# Mutations in an antibody Fv designed against an AsnC/Lrp ligand-binding domain

A helical arginine, hydrogen-bonded to the backbone of a light-chain loop, marked the modelled site on the target, the ligand-binding domain of a bacterial AsnC/Lrp transcription regulator.

Target sequence: MIGLILLRLEAGKEEAVLAKIKDIKGVNKVQAVFGRWDLVATVEAQDLNALTSLVIKNIRAIDGVSATETLVSTAL

Starting Fv: VH: QVQLVQSGAEVKKPGASVKVSCKAFGYTFTDYIIHWVRQAPGQGLEWVGWIDPEKGTTKYAQKFQGRVTMTRDTSISTAYMELSRLRSDDTAVYYCARAGDDDFPEYLDVWGQGTMVTVSS VL: DIQMTQSPSSVSASVGDRVTIACRASQDINDYLNWYQQRPGKAPQLLIYAADTLESGVPSRFSGSGSGTDFTLTINSLQPEDFATYYCQQSLNVRLTFGGGTKLEIK

Modelled complex:
Amino acid sequence: MIGLILLRLEAGKEEAVLAKIKDIKGVNKVQAVFGRWDLVATVEAQDLNALTSLVIKNIRAIDGVSATETLVSTAL
Amino acid sequence: QVQLVQSGAEVKKPGASVKVSCKAFGYTFTDYIIHWVRQAPGQGLEWVGWIDPEKGTTKYAQKFQGRVTMTRDTSISTAYMELSRLRSDDTAVYYCARAGDDDFPEYLDVWGQGTMVTVSS
Amino acid sequence: DIQMTQSPSSVSASVGDRVTIACRASQDINDYLNWYQQRPGKAPQLLIYAADTLESGVPSRFSGSGSGTDFTLTINSLQPEDFATYYCQQSLNVRLTFGGGTKLEIK
């Protein structure tokens, strides 16, 4: 299962957060973006519970992450 | 039956510390985040912080940063919140609450009964 | 941090009335908004999560609506047990915040 995690960061924390999020098992790709969000992380997880746990326990816990939103991919 | 049971009421003097316990029953303690929320008499709810019982990682509200410490003992399925350098406006009922994990919004689906902490000289 | 503003701070109503309670976020929180009921002397209980999803066991007379910054809790046909204080709470920000509460009193 693939999720896109939108991240909003505290000012001045961008490089530190990027370094930490890249090291999380299951995070395949991280991109800086412009707009309301600062980063988009592509995350692979076994199921919805694993994805949610990774977001809440690993991503949202990073010092410098202020907000997240999760988009779950669906097959078309 | 999923349940959170908290330690009893405490009376403290200004400048002291208090440590409140929250014991989990009926589920795997390390699978769920524990939040702490307080309520001063006649007032609303105020989020204090959370702890991941598995890893021991924490996040605190800015207001409490430097005065609160959240810990846990996984061998007895118990979370702790310690608040130091108490002052009279820390008088409140302190709740522990479990975050649900069915969906993405963090919501608090199981609450402890609350622990009254009174700070008076 | 995200500020949550509830209105009104209190409301008087009769059994059978329809009541609405408003909650406003200081910034767009999408649907990351939860509602809690607190009866006097009791711990809060979850009513609604994700703005409009009823928690298991919550009566269908409760409903939630809204997204972005403006949210509403509606209670249709008030029952005696509904006289309590209601809180909204956002979870978009990693630091959770609650509204100031709305006390629903019997007229």
């Amino acid at each position: 299962m693939i999720g896109l995690i939108l991240l909003r960061l505290e000012a001045g924390k961008e490089e530190a957060v990027l370094a930490k999020i890249k090291d999380i098992k299951g995070v395949n790709k991280v991109q800086a973006v412009f707009g309301r969000w600062d980063l988009v992380a592509t995350v692979e997880a076994q199921d919805l519970n694993a994805l949610t746990s990774l977001v809440i326990k690993n991503i949202r816990a990073i010092d410098g992450v202020s907000a997240t939103e999760t988009l779950v991919s669906t097959a078309l | 039956q999923v349940q959170l049971v908290q330690s009893g009421a405490e009376v403290k003097k200004p400048g002291a510390s208090v440590k409140v316990s929250c014991k989990a029953f009926g589920y795997t303690f390390t699978d769920y985040i524990i939040h702490w929320v307080r309520q001063a008499p006649g007032q609303g709810l105020e989020w204090v912080g959370w702890i991941d019982p598995e890893k021991g990682t924490t996040k605190y509200a800015q207001k409490f940063q430097g005065r609160v410490t959240m810990t846990r003992d996984t061998s007895i399925s118990t979370a702790y919140m310690e608040l130091s350098r108490l002052r009279s406006d820390d008088t409140a009922v302190y709740y522990c609450a479990r975050a649900g994990d069915d969906d993405f919004p963090e919501y608090l689906d199981v609450w402890g009964q609350g622990t009254m902490v009174t700070v008076s000289s | 941090d995200i500020q949550m503003t509830q209105s009104p701070s209190s409301v008087s109503a009769s059994v059978g009335d329809r009541v609405t309670i408003a909650c406003r976020a200081s910034q767009d929180i999408n649907d990351y908004l939860n509602w809690y009921q607190q009866r006097p002397g009791k711990a809060p209980q979850l009513l609604i999560y994700a703005a409009d999803t009823l928690e298991s066991g919550v009566p269908s007379r409760f409903s939630g609506s809204g997204s972005g910054t403006d949210f509403t809790l509606t209670i249709n046909s008030l029952q005696p047990e509904d006289f309590a204080t209601y809180y909204c709470q956002q979870s978009l920000n990693v630091r959770l915040t609650f509204g100031g509460g709305t006390k629903l009193e019997i007229k």

All structures and effects on binding described here came from computational prediction, not from experiment. Antibody residues are labelled HC (heavy chain) or LC (light chain), unlabelled residues are the target's, and numbering is sequential along each chain.

Initially, LC residues 91–93 held Arg60 through their backbone, while LC Leu92 and LC Val94 paired with the neighbouring target strand. HC Asp52 and HC Glu54 formed salt bridges with Lys57. Each variant was made from, and compared with, the best design so far, termed the incumbent.

(1) HC F104L and LC V94H/R95Y altered both CDR3 loops. HC Phe104 had rested against Thr52 and Thr70, LC Val94 against Arg60, Val65 and Ser66, and LC Arg95 had paired with Glu10. Predicted affinity fell sharply, and the starting design was kept. No reliable pose emerged. Histidine may have fitted the valine's site poorly, but the mutations could not be separated.

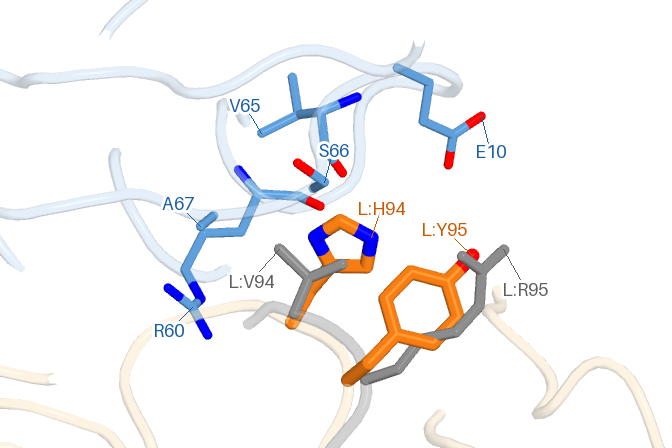
LC V94H/R95Y overlaid on the earlier pose, with old side chains gray, new ones orange, and target Glu10, Arg60, Val65, Ser66 and Ala67 blue. In every panel, a dashed line is a polar contact in that particular model; the description keeps to bonds found in a majority of the models.

(2) LC S91T added a methyl group to a CDR-L3 residue whose backbone bonded to Arg60. The variant was superior by the score and became the incumbent. That bond persisted, and new packing joined HC Asp103 to Leu48, HC Pro105 to Ile56 and LC Asp28 to Arg36, although HC Glu106 lost its salt bridge to Arg60. The branched threonine may have steadied the loop.

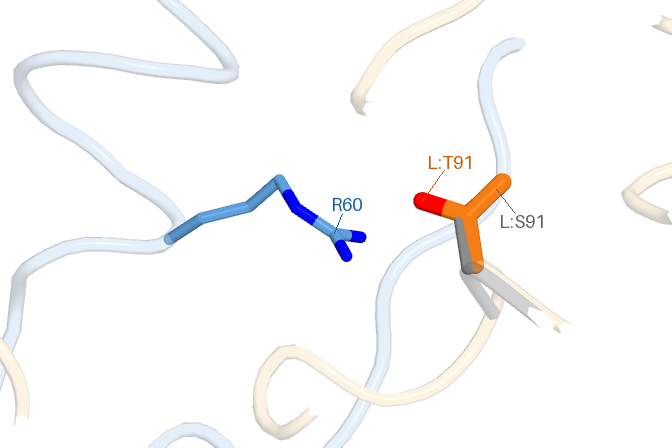
LC S91T beside target Arg60.

(3) LC N93D introduced a negative charge at another backbone partner of Arg60. It was predicted to bind far worse and was discarded. The complex could not be modelled with confidence, so contacts offered no explanation for why an acid near an arginine fared so poorly.

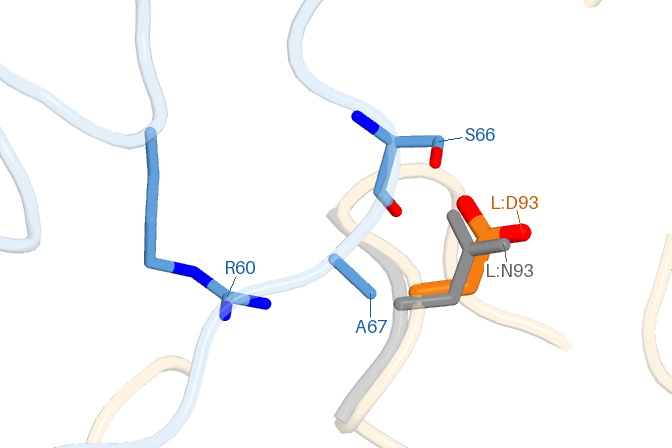
LC N93D with target Arg60, Ser66 and Ala67.

(4) HC D101Y replaced a CDR-H3 aspartate that only grazed Asn49. Predicted affinity rose, and the mutation was retained. Tyrosine lay against Thr52, Ser53 and Ile56, while the recently gained packing of HC Asp103 and HC Pro105 disappeared. A broad ring probably covered this uncharged stretch of helix better than a short carboxylate.

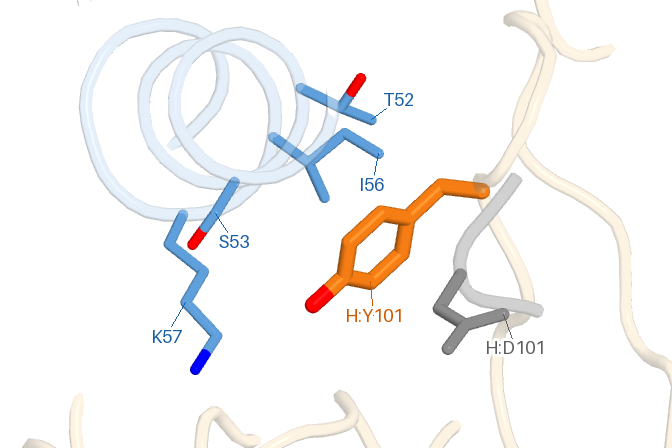
HC D101Y with target Thr52, Ser53, Ile56 and Lys57.

(5) HC T30L/T57D was combined with LC T91E. The backbones of HC Thr30 and LC Thr91 had bonded to Lys57 and Arg60, respectively, whereas HC Thr57 had no consistent partner. The predicted effect was strongly negative, and the incumbent stood. Without a dependable pose, disturbance of CDR-L3 by the long, charged glutamate was only one possible cause.

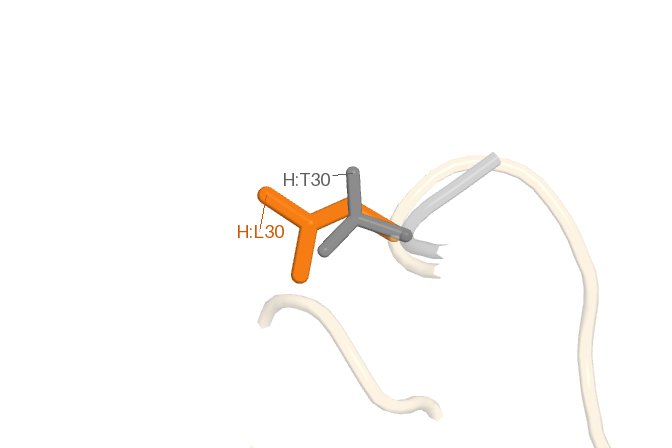
HC T30L overlaid on the earlier pose, with no target residue near enough to draw.

(6) HC D31N neutralized a CDR-H1 residue that by then only brushed Lys57. Predicted affinity was essentially unchanged, and aspartate was kept. Asparagine made the same marginal contact, suggesting that this charge contributed little.

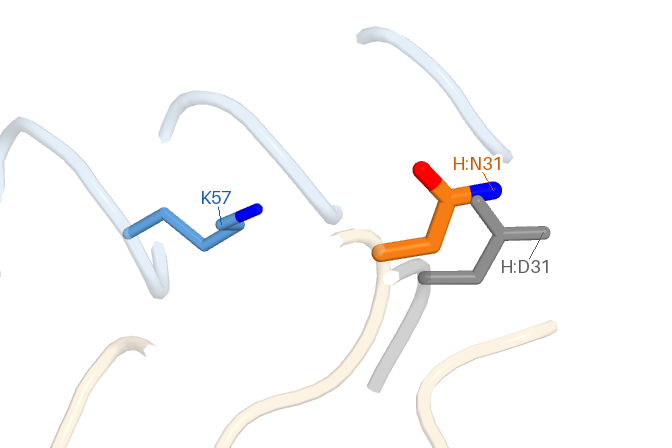
HC D31N beside target Lys57.

(7) LC R95Y was tested alone, replacing an arginine that now scarcely reached Glu10. The predicted effect was neutral, and the mutation was not adopted. Tyrosine hydrogen-bonded to Glu10, while LC Asp28 lost its packing against Arg36. These small changes may have offset each other.

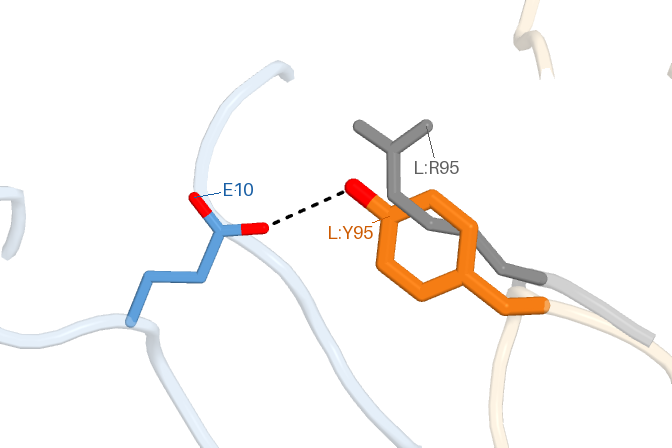
LC R95Y beside target Glu10.

(8) HC P105Y/Y107W was combined with LC N93D. Neither HC residue had a persistent target contact, while LC Asn93 bonded to Arg60 and to the Ser66 backbone. This variant was predicted to bind better, and all three mutations were carried forward. HC Tyr105 skimmed Ile56, HC Trp107 found no steady partner, and LC Asp93 kept the backbone bond to Arg60. HC Phe104 gained a backbone bond to Thr52 and contact with Val72, while LC hydrogen bonds to Thr68 and Thr70 were lost. CDR-H3 may have resettled, but no single mutation could be credited. Comparison with variant 3 suggested that tolerance of LC Asp93 depended on the rest of the design.

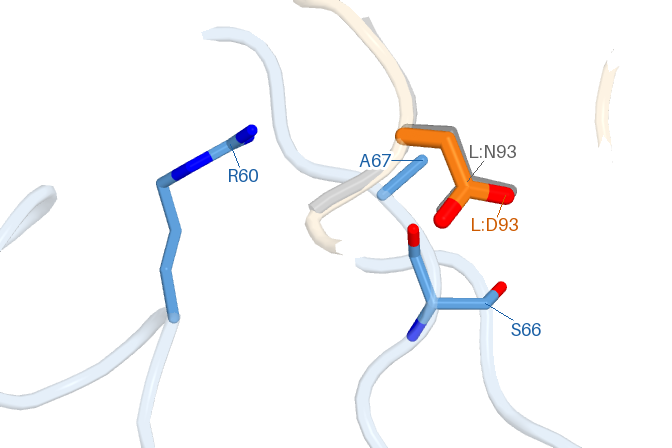
LC N93D with target Arg60, Ser66 and Ala67.

(9) HC I33D/D52Y accompanied LC V94G. HC Ile33 had lain against Ile56 and Lys57, HC Asp52 had formed a salt bridge with Lys57, and LC Val94 had contacted Arg60, Val65 and Ser66. The variant was far inferior by the score and was dropped. No trustworthy pose was obtained. Losing nonpolar packing and a charge pair together was a plausible cause.

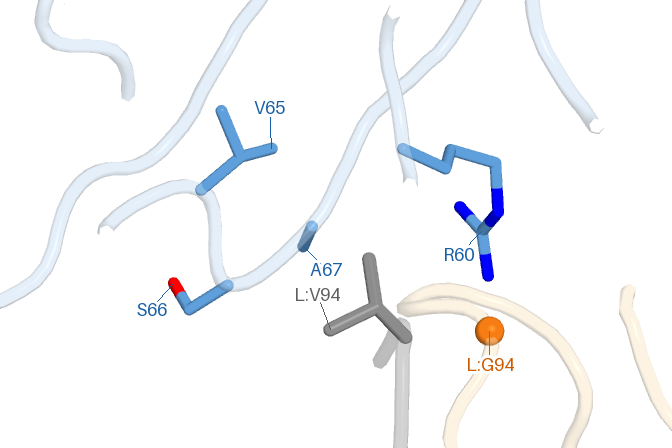
LC V94G overlaid on the earlier pose, with target Arg60, Val65, Ser66 and Ala67.

(10) HC Y101E and LC D93L/V94I changed the ring covering Thr52, Ser53 and Ile56, a backbone partner of Arg60, and the valine beside Val65. Predicted affinity was much lower, so the incumbent remained. The placement of the Fv was uncertain. Charge against the helix or crowding by the larger LC side chains could have contributed.

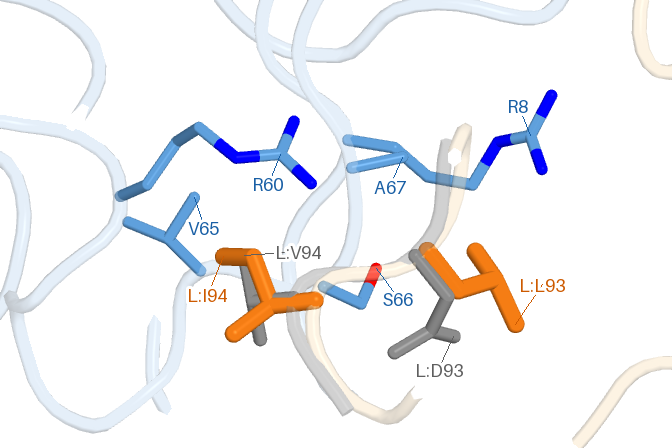
LC D93L/V94I with target Arg8, Arg60, Val65, Ser66 and Ala67.

(11) LC V94G alone removed the side chain that nestled against Arg60, Val65 and Ser66. Predicted affinity fell steeply, and valine was kept. No pose was well defined. Valine probably both filled this site and favored the extended backbone that paired with Ser66, which flexible glycine would not do.

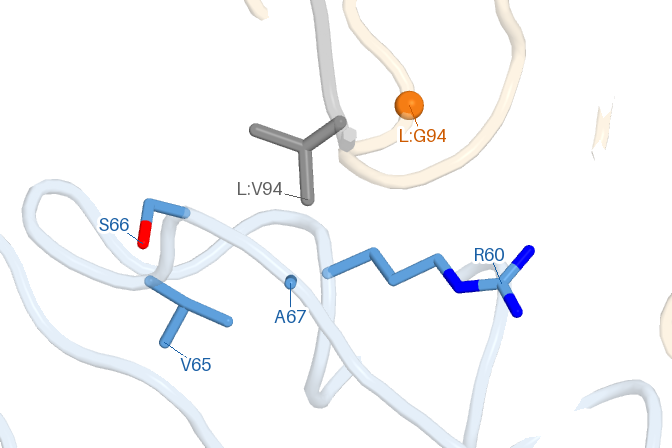
LC V94G with target Arg60, Val65, Ser66 and Ala67.

(12) HC Y101E alone exchanged the ring over Thr52, Ser53 and Ile56 for an acid. The variant was predicted to bind far worse and was set aside. Glutamate made only glancing contact with Thr52, Ser53 and Lys57, and HC Phe104 lost its backbone bond to Thr52. Gains elsewhere, including a restored salt bridge from HC Glu106 to Arg60, did not compensate. As in variant 4, the helix appeared to prefer an aromatic surface to a carboxylate.

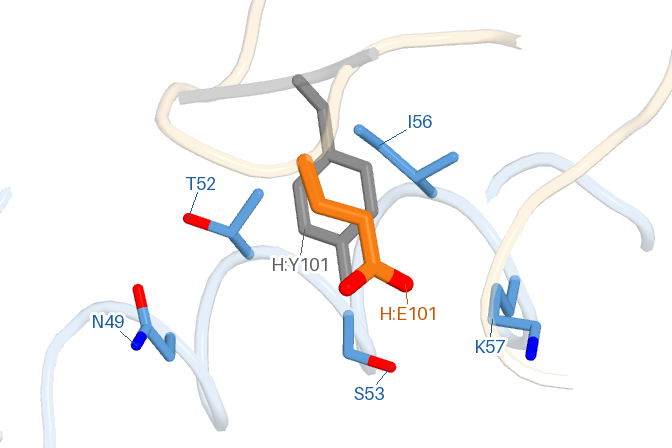
HC Y101E with target Asn49, Thr52, Ser53, Ile56 and Lys57.

(13) LC L92S shortened a residue that leaned on Ala67 and bonded to Arg60 through its backbone. The predicted effect was negative, and leucine stayed. Serine kept the Arg60 bond and gained a backbone bond to Thr68, but the Ala67 packing vanished, as did some HC Phe104 contacts. The nonpolar cover over the strand may have been worth more than the added hydrogen bonding.

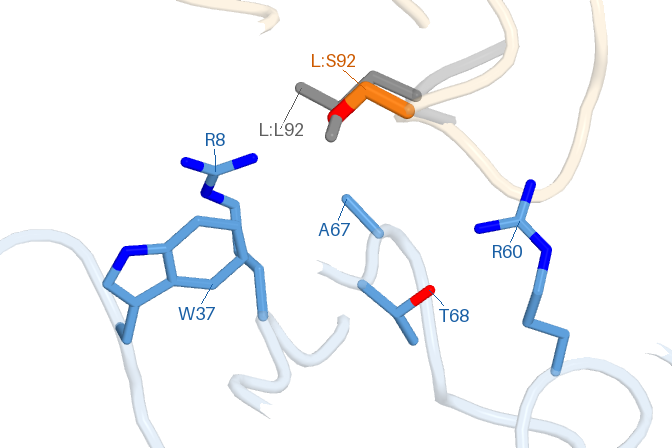
LC L92S with target Arg8, Trp37, Arg60, Ala67 and Thr68.

(14) HC E106N placed a shorter, neutral side chain where glutamate touched Ile56. Predicted affinity was far lower, leaving the incumbent in place. Asparagine still touched Ile56, and the only loss was the salt bridge from LC Arg95 to Glu10, so the contacts did not explain the size of the effect. Longer-range attraction between glutamate and Arg60 may have mattered.

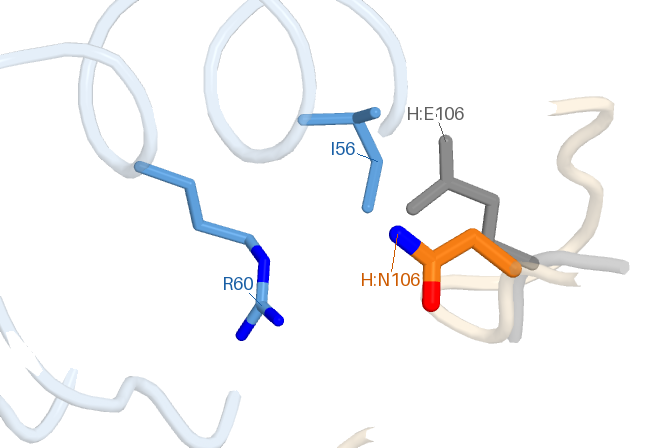
HC E106N with target Ile56 and Arg60.

(15) HC F104G deleted a ring that contacted Leu48, Leu51, Thr52, Val55, Thr70 and Val72. Predicted affinity rose, and the variant became the incumbent. Glycine preserved the backbone bond to Thr52, HC Tyr101 gained packing and a backbone bond with Asn49, and HC Asp102 bonded to the Asn49 backbone. Despite its extensive contacts, the ring may have kept the loop from settling along the helix.

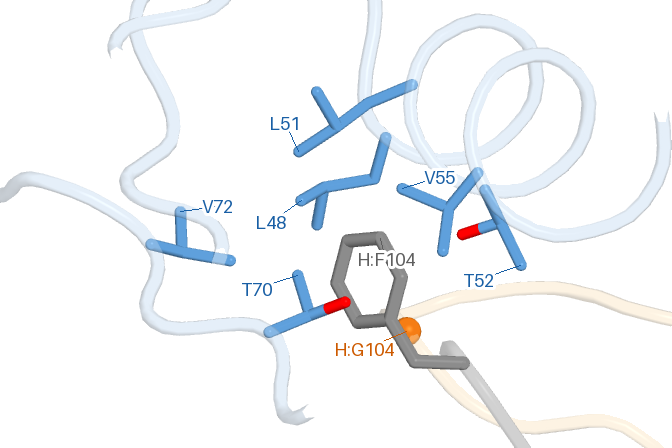
HC F104G with target Leu48, Leu51, Thr52, Val55, Thr70 and Val72.

Variant 15 was the best design overall, carrying HC D101Y/F104G/P105Y/Y107W and LC S91T/N93D. It was predicted to bind far better than the starting Fv, and its interface was modelled with confidence.

Final Fv: VH: QVQLVQSGAEVKKPGASVKVSCKAFGYTFTDYIIHWVRQAPGQGLEWVGWIDPEKGTTKYAQKFQGRVTMTRDTSISTAYMELSRLRSDDTAVYYCARAGYDDGYEWLDVWGQGTMVTVSS VL: DIQMTQSPSSVSASVGDRVTIACRASQDINDYLNWYQQRPGKAPQLLIYAADTLESGVPSRFSGSGSGTDFTLTINSLQPEDFATYYCQQTLDVRLTFGGGTKLEIK

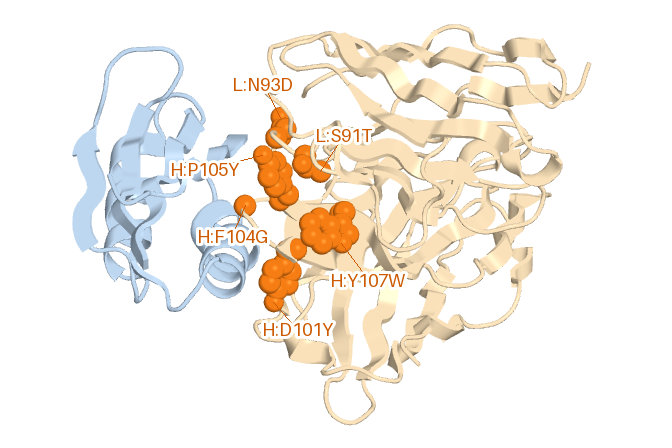
The final complex, with the target pale blue, the Fv pale orange and side chains differing from the start shown as orange spheres.

Taken together, the predictions favored a CDR-L3 whose backbone held Arg60 and paired with Ser66 and Thr68, with threonine at LC 91, nonpolar leucine at LC 92 and compact, branched valine at LC 94. Along the helix from Asn49 to Ile56, they favored an aromatic ring at HC 101, glycine at HC 104 and glutamate at HC 106. HC Ile33, HC Asp52 and HC Glu54 supplied packing and opposite charge to Lys57, although none was tested alone. HC 31 and LC 95 tolerated the single mutations tried, whereas aspartate at LC 93 depended on context. The changes to avoid were an acid at HC 101, a short neutral amide at HC 106, and removal of the nonpolar side chains at LC 92 or LC 94.